Reading an antibody interface on a lactoylglutathione lyase relative

The starting design is an antibody Fv set against a putative Actinomycetes enzyme related to lactoylglutathione lyase. No binding has been measured, and every structure and outcome here is a computed prediction.

Target sequence: MITGVAKVVVPVDDQERAKQFWTGAIGFNVVMDEVHGDERWIEVEAPDRSVVLVLSRRPSDEPRRQVPAALPHSNVFLTCEDIEQTYAELTGRGVRFPTPPAEMHFGMWSMFEDWEGTRFALGQWGSPSA

Starting design: VH: QVQLVQSGAEVKKPGSSVKVSCKASGYTSKFAFDHWVRQAPGQGLEWIGYIFPAKGLPEYNQKFKDKATITADESTNTAYMELSSLRSEDTAVYYCARIYPDGRYWGQGTLVTVSS VL: DIQMTQSPSTLSASVGDRVTITCSASSSNVDVHWYQQKPGKAPKLLIYTNDQLQSGVPARFSGSGSGTEFTLTISSLQPDDFATYYCHQQDVFSSTFGQGTKVEVK

The predicted pose of the binder on its target:
Amino acid sequence: MITGVAKVVVPVDDQERAKQFWTGAIGFNVVMDEVHGDERWIEVEAPDRSVVLVLSRRPSDEPRRQVPAALPHSNVFLTCEDIEQTYAELTGRGVRFPTPPAEMHFGMWSMFEDWEGTRFALGQWGSPSA
Amino acid sequence: QVQLVQSGAEVKKPGSSVKVSCKASGYTSKFAFDHWVRQAPGQGLEWIGYIFPAKGLPEYNQKFKDKATITADESTNTAYMELSSLRSEDTAVYYCARIYPDGRYWGQGTLVTVSS
Amino acid sequence: DIQMTQSPSTLSASVGDRVTITCSASSSNVDVHWYQQKPGKAPKLLIYTNDQLQSGVPARFSGSGSGTEFTLTISSLQPDDFATYYCHQQDVFSSTFGQGTKVEVK
């Protein structure tokens, strides 16, 4: 039987900059950074070990997907314990938030960009699902 | 209202070190980042680095990584920058700046003069 | 590192003039902040995050722009506005000031 989700792929234009962003600014931990043939395989893990992101190189000739400004590019939705503190820390490190923290019916919602302009949702969600 | 007061001007000989302080009045720095910026005579502004006092971890402009050491004392609401191995080219006004998500506040500057 | 290029380097103007200073970034994923500096004084924040007016700054100052091009405008220059102006960006990798624009009496 399938037992869970192992990894989520995050396409990036520059794997070294992405590694620096996710570890240095966001606070994920590197769990793998290896070269196999022509490919570099980078994995970064959330602090609570809930998810592993694969920072996968986007081909330079692939057009960036258009996404409405109100929506994230990535389907990886991030969480934090204290969104005001997290917002202050991330903006202080230079992370752009095109959507600052705002109250929604499901909790606090925000979007930040990586240095390439890819948007990720960050929230302090209302209640955990049972 | 946040106010930043820096330590006084310093005259130093080449090869020595200097430590500049920056005391913020009134507000605890839970969400603030303390930055250091220099301005050589007749020149523009040049970023040195910052510290997040709540976690005590500095980040540096690569140019200054071996020159500057940035620290903070959260209990006294004071940031520090130490410059080592001073040279005449380090003569500048050194500013601290406290940056919040919704505001940026600067100290009055500290002139460091390095002369033989 | 992101480069910030200001134009012009020096600007001669008279009281009452509309003054425009531009700042070009080498990358399109930046927010720009504007500072005023007078001789012997610390920089003073005018505009943060492209277009947000800092508290206590006169309404004749405004910021605009996005992408790689940003503008500081003084709608009607006052005697107190003769100064040097800097644009500034900070991203996760660097913090960069423009070279400055000196606004002086014509």

Heavy-chain residues carry the prefix H:, light-chain residues carry L:, and target residues have no prefix. Numbering runs sequentially along each chain instead of following an antibody scheme.

The heavy-chain loops rest on the target helix bearing Gln85, Ala88, Glu89, Gly92 and Arg93. The light chain covers the loop that follows, Gly94 to Arg96, and reaches Trp115 and the helical residues from Arg17 to Ala25. Each trial is compared with the reference, the best design so far, which at first is the starting design.

What happens when H:Phe33 to Met, L:Val30 to Ala and L:Phe93 to Ile are made together? H:Phe33 lies against Glu89, Gly92 and Arg93, L:Val30 grazes Arg96, and L:Phe93 rests on Arg17, Gln20 and Trp115.

The variant ranks far lower, and the model cannot place it reliably. Removing a broad aromatic ring from each chain may cost too much packing, though no single edit can be blamed.

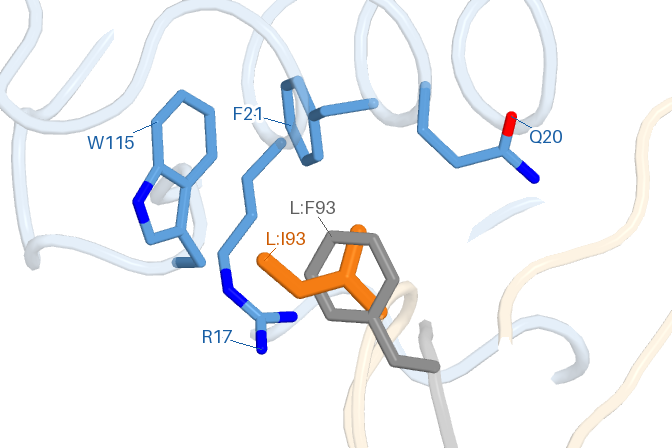
L:Phe93 to Ile beside Arg17, Gln20, Phe21 and Trp115, with the old side chain gray, the new one orange and target residues blue. In every panel, a dashed line is a polar contact in that particular model; the text goes by what most predictions agree on, which may be fewer bonds.

How does the design respond to H:Ala32 to Ser with L:Gln90 to His? The alanine has no lasting contact with the target, while the glutamine hydrogen-bonds to the Gly92 backbone and lies against Gly94.

Predicted affinity is lower. H:Ser32 makes no lasting contact either, and L:His90 packs against Arg93 without the backbone bond. A flexible amide probably reaches the end of this helix better than a rigid ring, although the serine could also contribute.

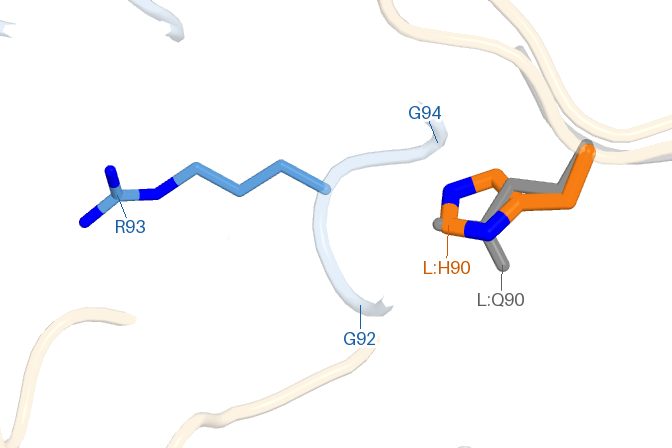
L:Gln90 to His, with Gly92, Arg93 and Gly94.

What follows from L:Asp31 to Tyr, L:Val92 to Arg and L:Phe93 to Tyr? The aspartate forms a salt bridge with Arg96, the valine sits among Phe21, Ala25, Gly94 and Val95, and the phenylalanine meets Arg17, Gln20 and Trp115.

This combination ranks far lower and yields no dependable pose. It removes a charge pair and puts a long, charged side chain at a nonpolar patch, and either could explain the drop.

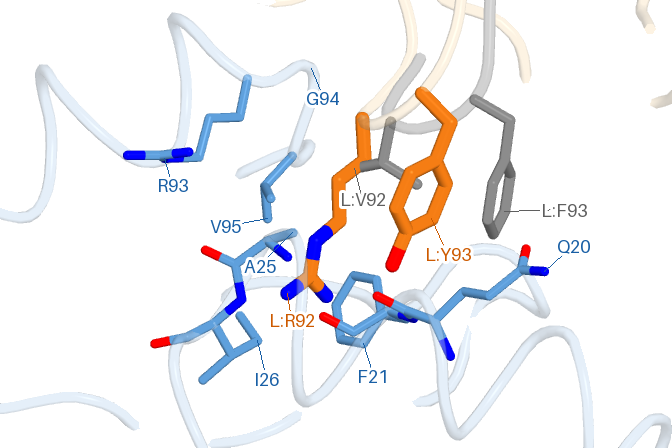
L:Val92 to Arg and L:Phe93 to Tyr, overlaid on the earlier design's pose near Gln20, Phe21, Ala25 and Val95.

What does H:Phe33 to Glu do alone? The ring it replaces covers Gly92, between Glu89 and Arg93.

Predicted affinity falls sharply, and the binder's placement becomes uncertain. Glutamate could in principle pair with Arg93, but it also brings a negative charge toward Glu89. Since glycine has no side chain, the helix is probably flat here and better covered by a ring.

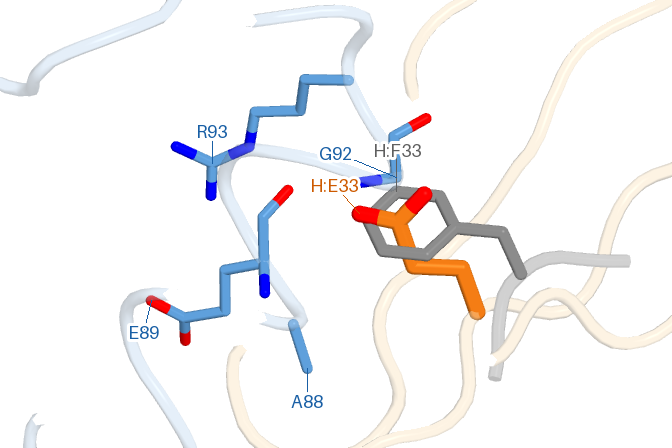
H:Phe33 to Glu, with Ala88, Glu89, Gly92 and Arg93.

And L:Asp31 to Gly, also alone? The aspartate both packs against Arg96 and pairs with its charge.

The result ranks far lower. Glycine makes no stable contact, and the pose shifts. H:Phe52 picks up Gln85, H:Pro101 reaches Thr91 and L:Asn29 packs against Trp115, but H:Phe33 leaves Arg93 and L:Val92 leaves Phe21 and Gly94. The salt bridge seems to help position the whole binder.

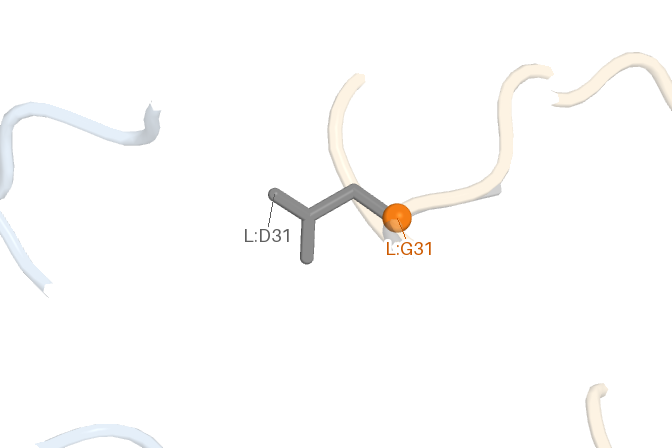
L:Asp31 to Gly, with the old binder overlaid on the new pose and no target residue near enough to draw.

Where do H:Phe31 to His, L:Asp31 to Trp and L:Val92 to Tyr take the design? Beforehand, these positions respectively touch Gln85 and Ala88, Arg96, and the patch around Phe21 and Val95.

They leave predicted affinity much lower, even though new contacts appear. H:His31 hydrogen-bonds to Glu89, L:Trp31 spreads over Arg96, Phe97 and Pro98, L:Tyr92 meets Phe21, Gly24, Ala25 and Arg93, and L:Asn29 gains a backbone bond with Arg96. However, the salt bridges to Arg96 and from H:Lys55 to Glu89 disappear, as do the L:Gln90 bond to Gly92 and the packing of H:Phe33 on Glu89. Extra bulk apparently cannot make up for those interactions.

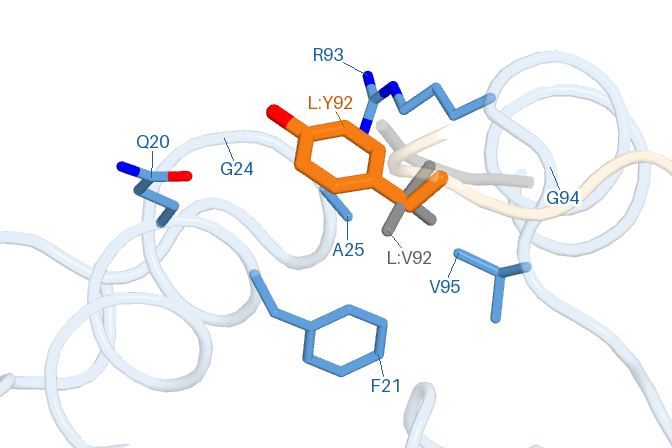
L:Val92 to Tyr among Phe21, Gly24, Ala25, Arg93 and Val95.

What is the effect of H:Phe52 to Tyr, where the existing ring lies against Glu89?

This design ranks higher and becomes the reference. Tyrosine keeps the packing and adds a hydrogen bond to Glu89, while L:Val92 loses touch with Gly94. The likely benefit is a hydroxyl donor placed beside a carboxylate with no sacrifice of the ring.

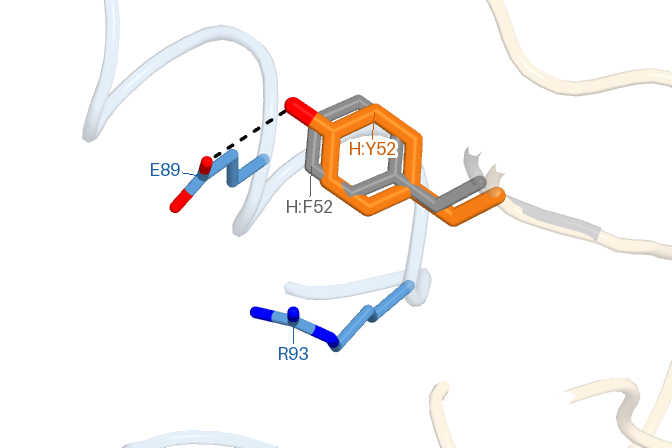
H:Phe52 to Tyr, with Glu89 and Arg93.

How does H:Pro101 to Ile compare? In the current reference, the proline sits against Tyr87 and Ala88.

Predicted affinity is essentially unchanged, so the edit is not kept. Isoleucine touches the same residues, and L:Val92 regains Gly94. This spot seems to accept more than one nonpolar shape.

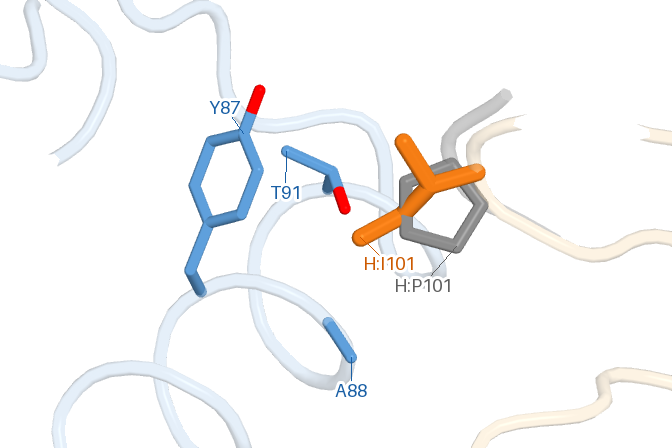
H:Pro101 to Ile, with Tyr87, Ala88 and Thr91.

What about H:Leu57 to Glu together with H:Pro101 to Val? The leucine has no regular partner on the target, and the proline still meets Tyr87 and Ala88.

The pair ranks higher, and both edits enter the reference. Valine keeps the proline's contacts, while glutamate has no steady contact in this model. Elsewhere, H:Lys55 comes near the like-charged Arg93, and H:Phe31 loses a contact with Glu84. These changes do not explain the gain, and neither edit can be credited alone.

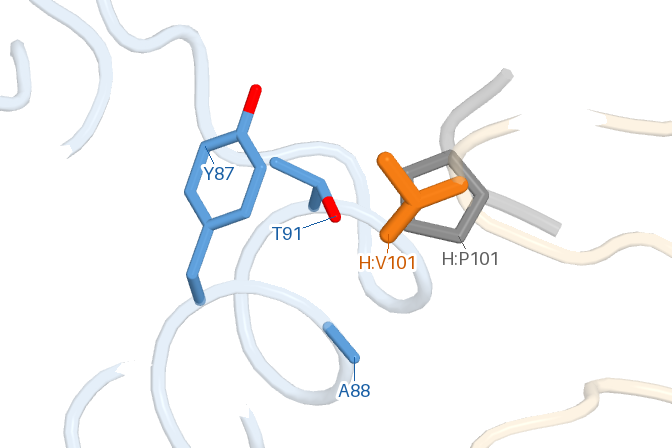
H:Pro101 to Val, with Tyr87, Ala88 and Thr91.

How do H:Phe33 to Ile and L:Asn29 to Ser fare? The phenylalanine spans Glu89, Gly92 and Arg93, and the asparagine hydrogen-bonds to the Trp115 backbone.

Predicted affinity is far lower, with no trustworthy pose. Serine may be too short for the bond, and branched isoleucine may cover the helix poorly. Met, Glu and Ile at heavy position 33 all accompany large drops, which suggests a need for the ring, although only Glu is tested alone.

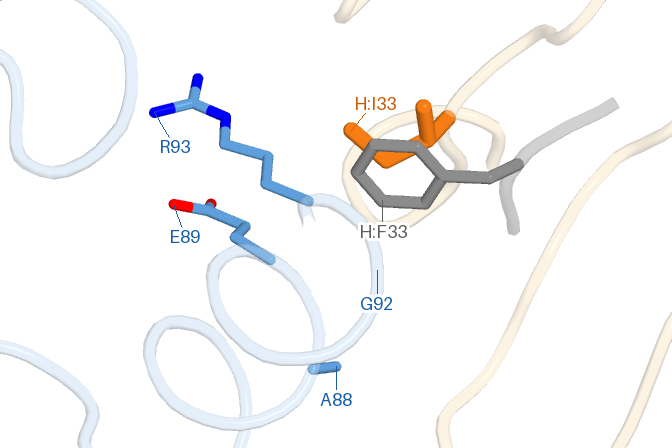
H:Phe33 to Ile, with Ala88, Glu89, Gly92 and Arg93.

What comes of H:Tyr50 to Glu with L:Asn29 to Ile? The tyrosine only brushes Gly92 and Arg93, while the asparagine makes its bond to Trp115.

The variant ranks far lower, and the model settles on no reliable arrangement. Isoleucine's side chain cannot hydrogen-bond, so as with serine, loss of the Trp115 link is a plausible cause. Trading the tyrosine ring for a charge could matter too.

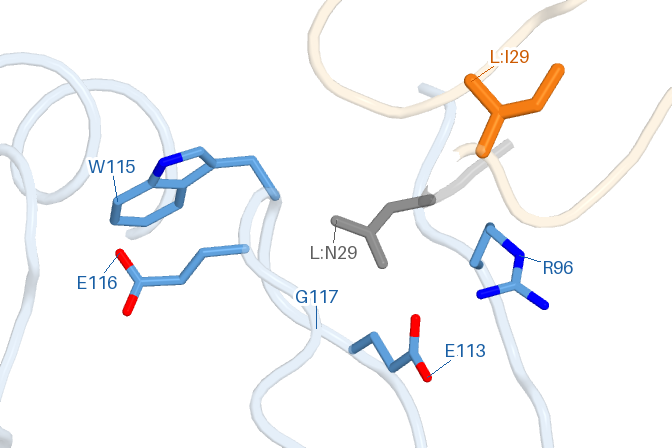
L:Asn29 to Ile, overlaid on the earlier design's pose near Arg96, Glu113, Trp115 and Glu116.

What does L:Val30 to Ile do, at a position that skims Arg96?

It ranks about level with the reference and is not adopted. Isoleucine touches Arg96 just as lightly, so its extra carbon appears to find little to pack against.

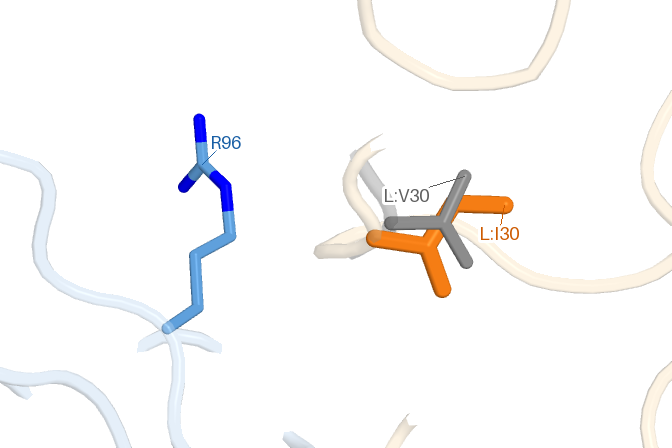
L:Val30 to Ile beside Arg96.

What if L:Val30 to Ile comes with H:Phe31 to Leu and H:Pro58 to Thr? The valine skims Arg96, the phenylalanine rests on Gln85 and Ala88, and the proline has no lasting target contact.

Predicted affinity is higher, and all three edits are carried forward. Leucine keeps Gln85 and Ala88, isoleucine still grazes Arg96, and threonine makes no stable contact. The H:Lys55 salt bridge to Glu89, seen at the start but not in the preceding reference, returns. Because the isoleucine is neutral alone, the heavy-chain edits are the likelier source, perhaps by letting their loops settle differently.

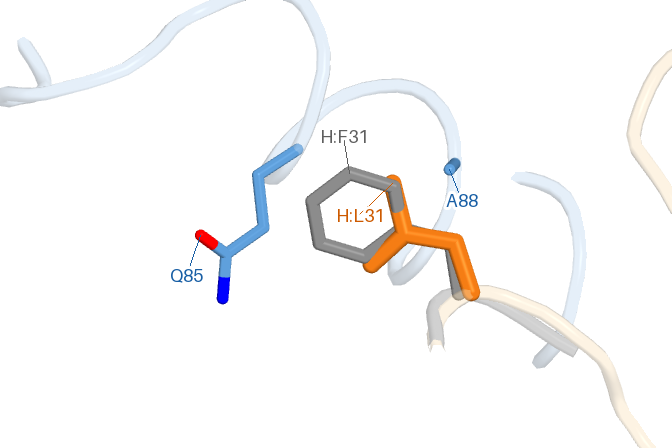
H:Phe31 to Leu, with Gln85 and Ala88.

How does the design take H:Asp102 to His and L:Gln52 to Lys? Neither original residue touches the target consistently.

The ranking stays about the same, and the reference stands. The new side chains also lack steady contacts, which probably explains why altering their charge matters so little.

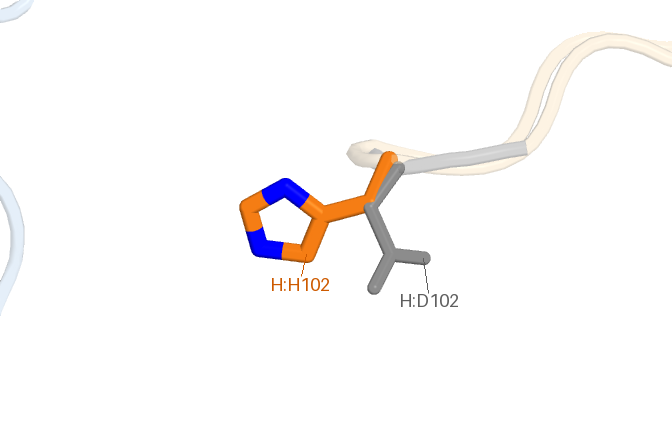
H:Asp102 to His, with no target residue near enough to draw.

The best design overall carries H:Phe31 to Leu, H:Phe52 to Tyr, H:Leu57 to Glu, H:Pro58 to Thr, H:Pro101 to Val and L:Val30 to Ile. It ranks far higher than the start, and its interface is predicted with confidence. In this model, H:Glu57 forms a salt bridge with Arg93, which it did not show when introduced.

Final design: VH: QVQLVQSGAEVKKPGSSVKVSCKASGYTSKLAFDHWVRQAPGQGLEWIGYIYPAKGETEYNQKFKDKATITADESTNTAYMELSSLRSEDTAVYYCARIYVDGRYWGQGTLVTVSS VL: DIQMTQSPSTLSASVGDRVTITCSASSSNIDVHWYQQKPGKAPKLLIYTNDQLQSGVPARFSGSGSGTEFTLTISSLQPDDFATYYCHQQDVFSSTFGQGTKVEVK

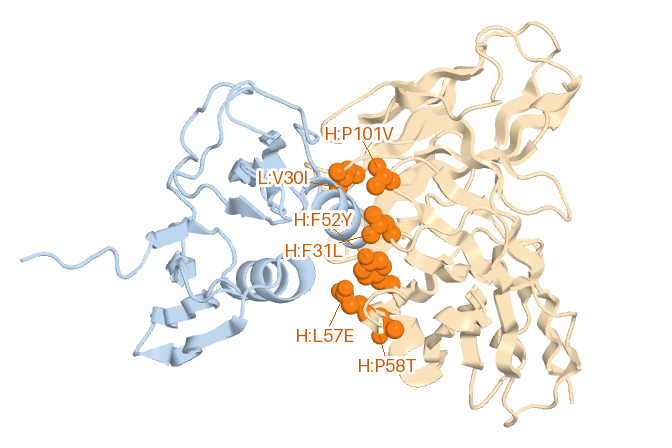
The whole final complex, with the target pale blue, the binder pale orange and side chains that differ from the start as orange spheres.

Along the target's main contact helix, the predictions favor an aromatic ring at H:33 over Gly92 and a tyrosine at H:52 that packs and hydrogen-bonds with Glu89. The best model adds H:Lys55 opposite Glu89 and H:Glu57 opposite Arg93, with modest nonpolar side chains at H:31 and H:101 around Ala88.

On the light chain, they favor aspartate at L:31 against Arg96. With less certainty, since these positions change only alongside others, they favor amides at L:29 and L:90 for the backbones of Trp115 and Gly92, a small nonpolar residue at L:92 by Phe21 and Val95, and phenylalanine at L:93 by Trp115. They disfavor removing the H:33 ring, breaking the Arg96 salt bridge, putting bulk or charge at L:92, and giving up backbone hydrogen bonds for extra packing.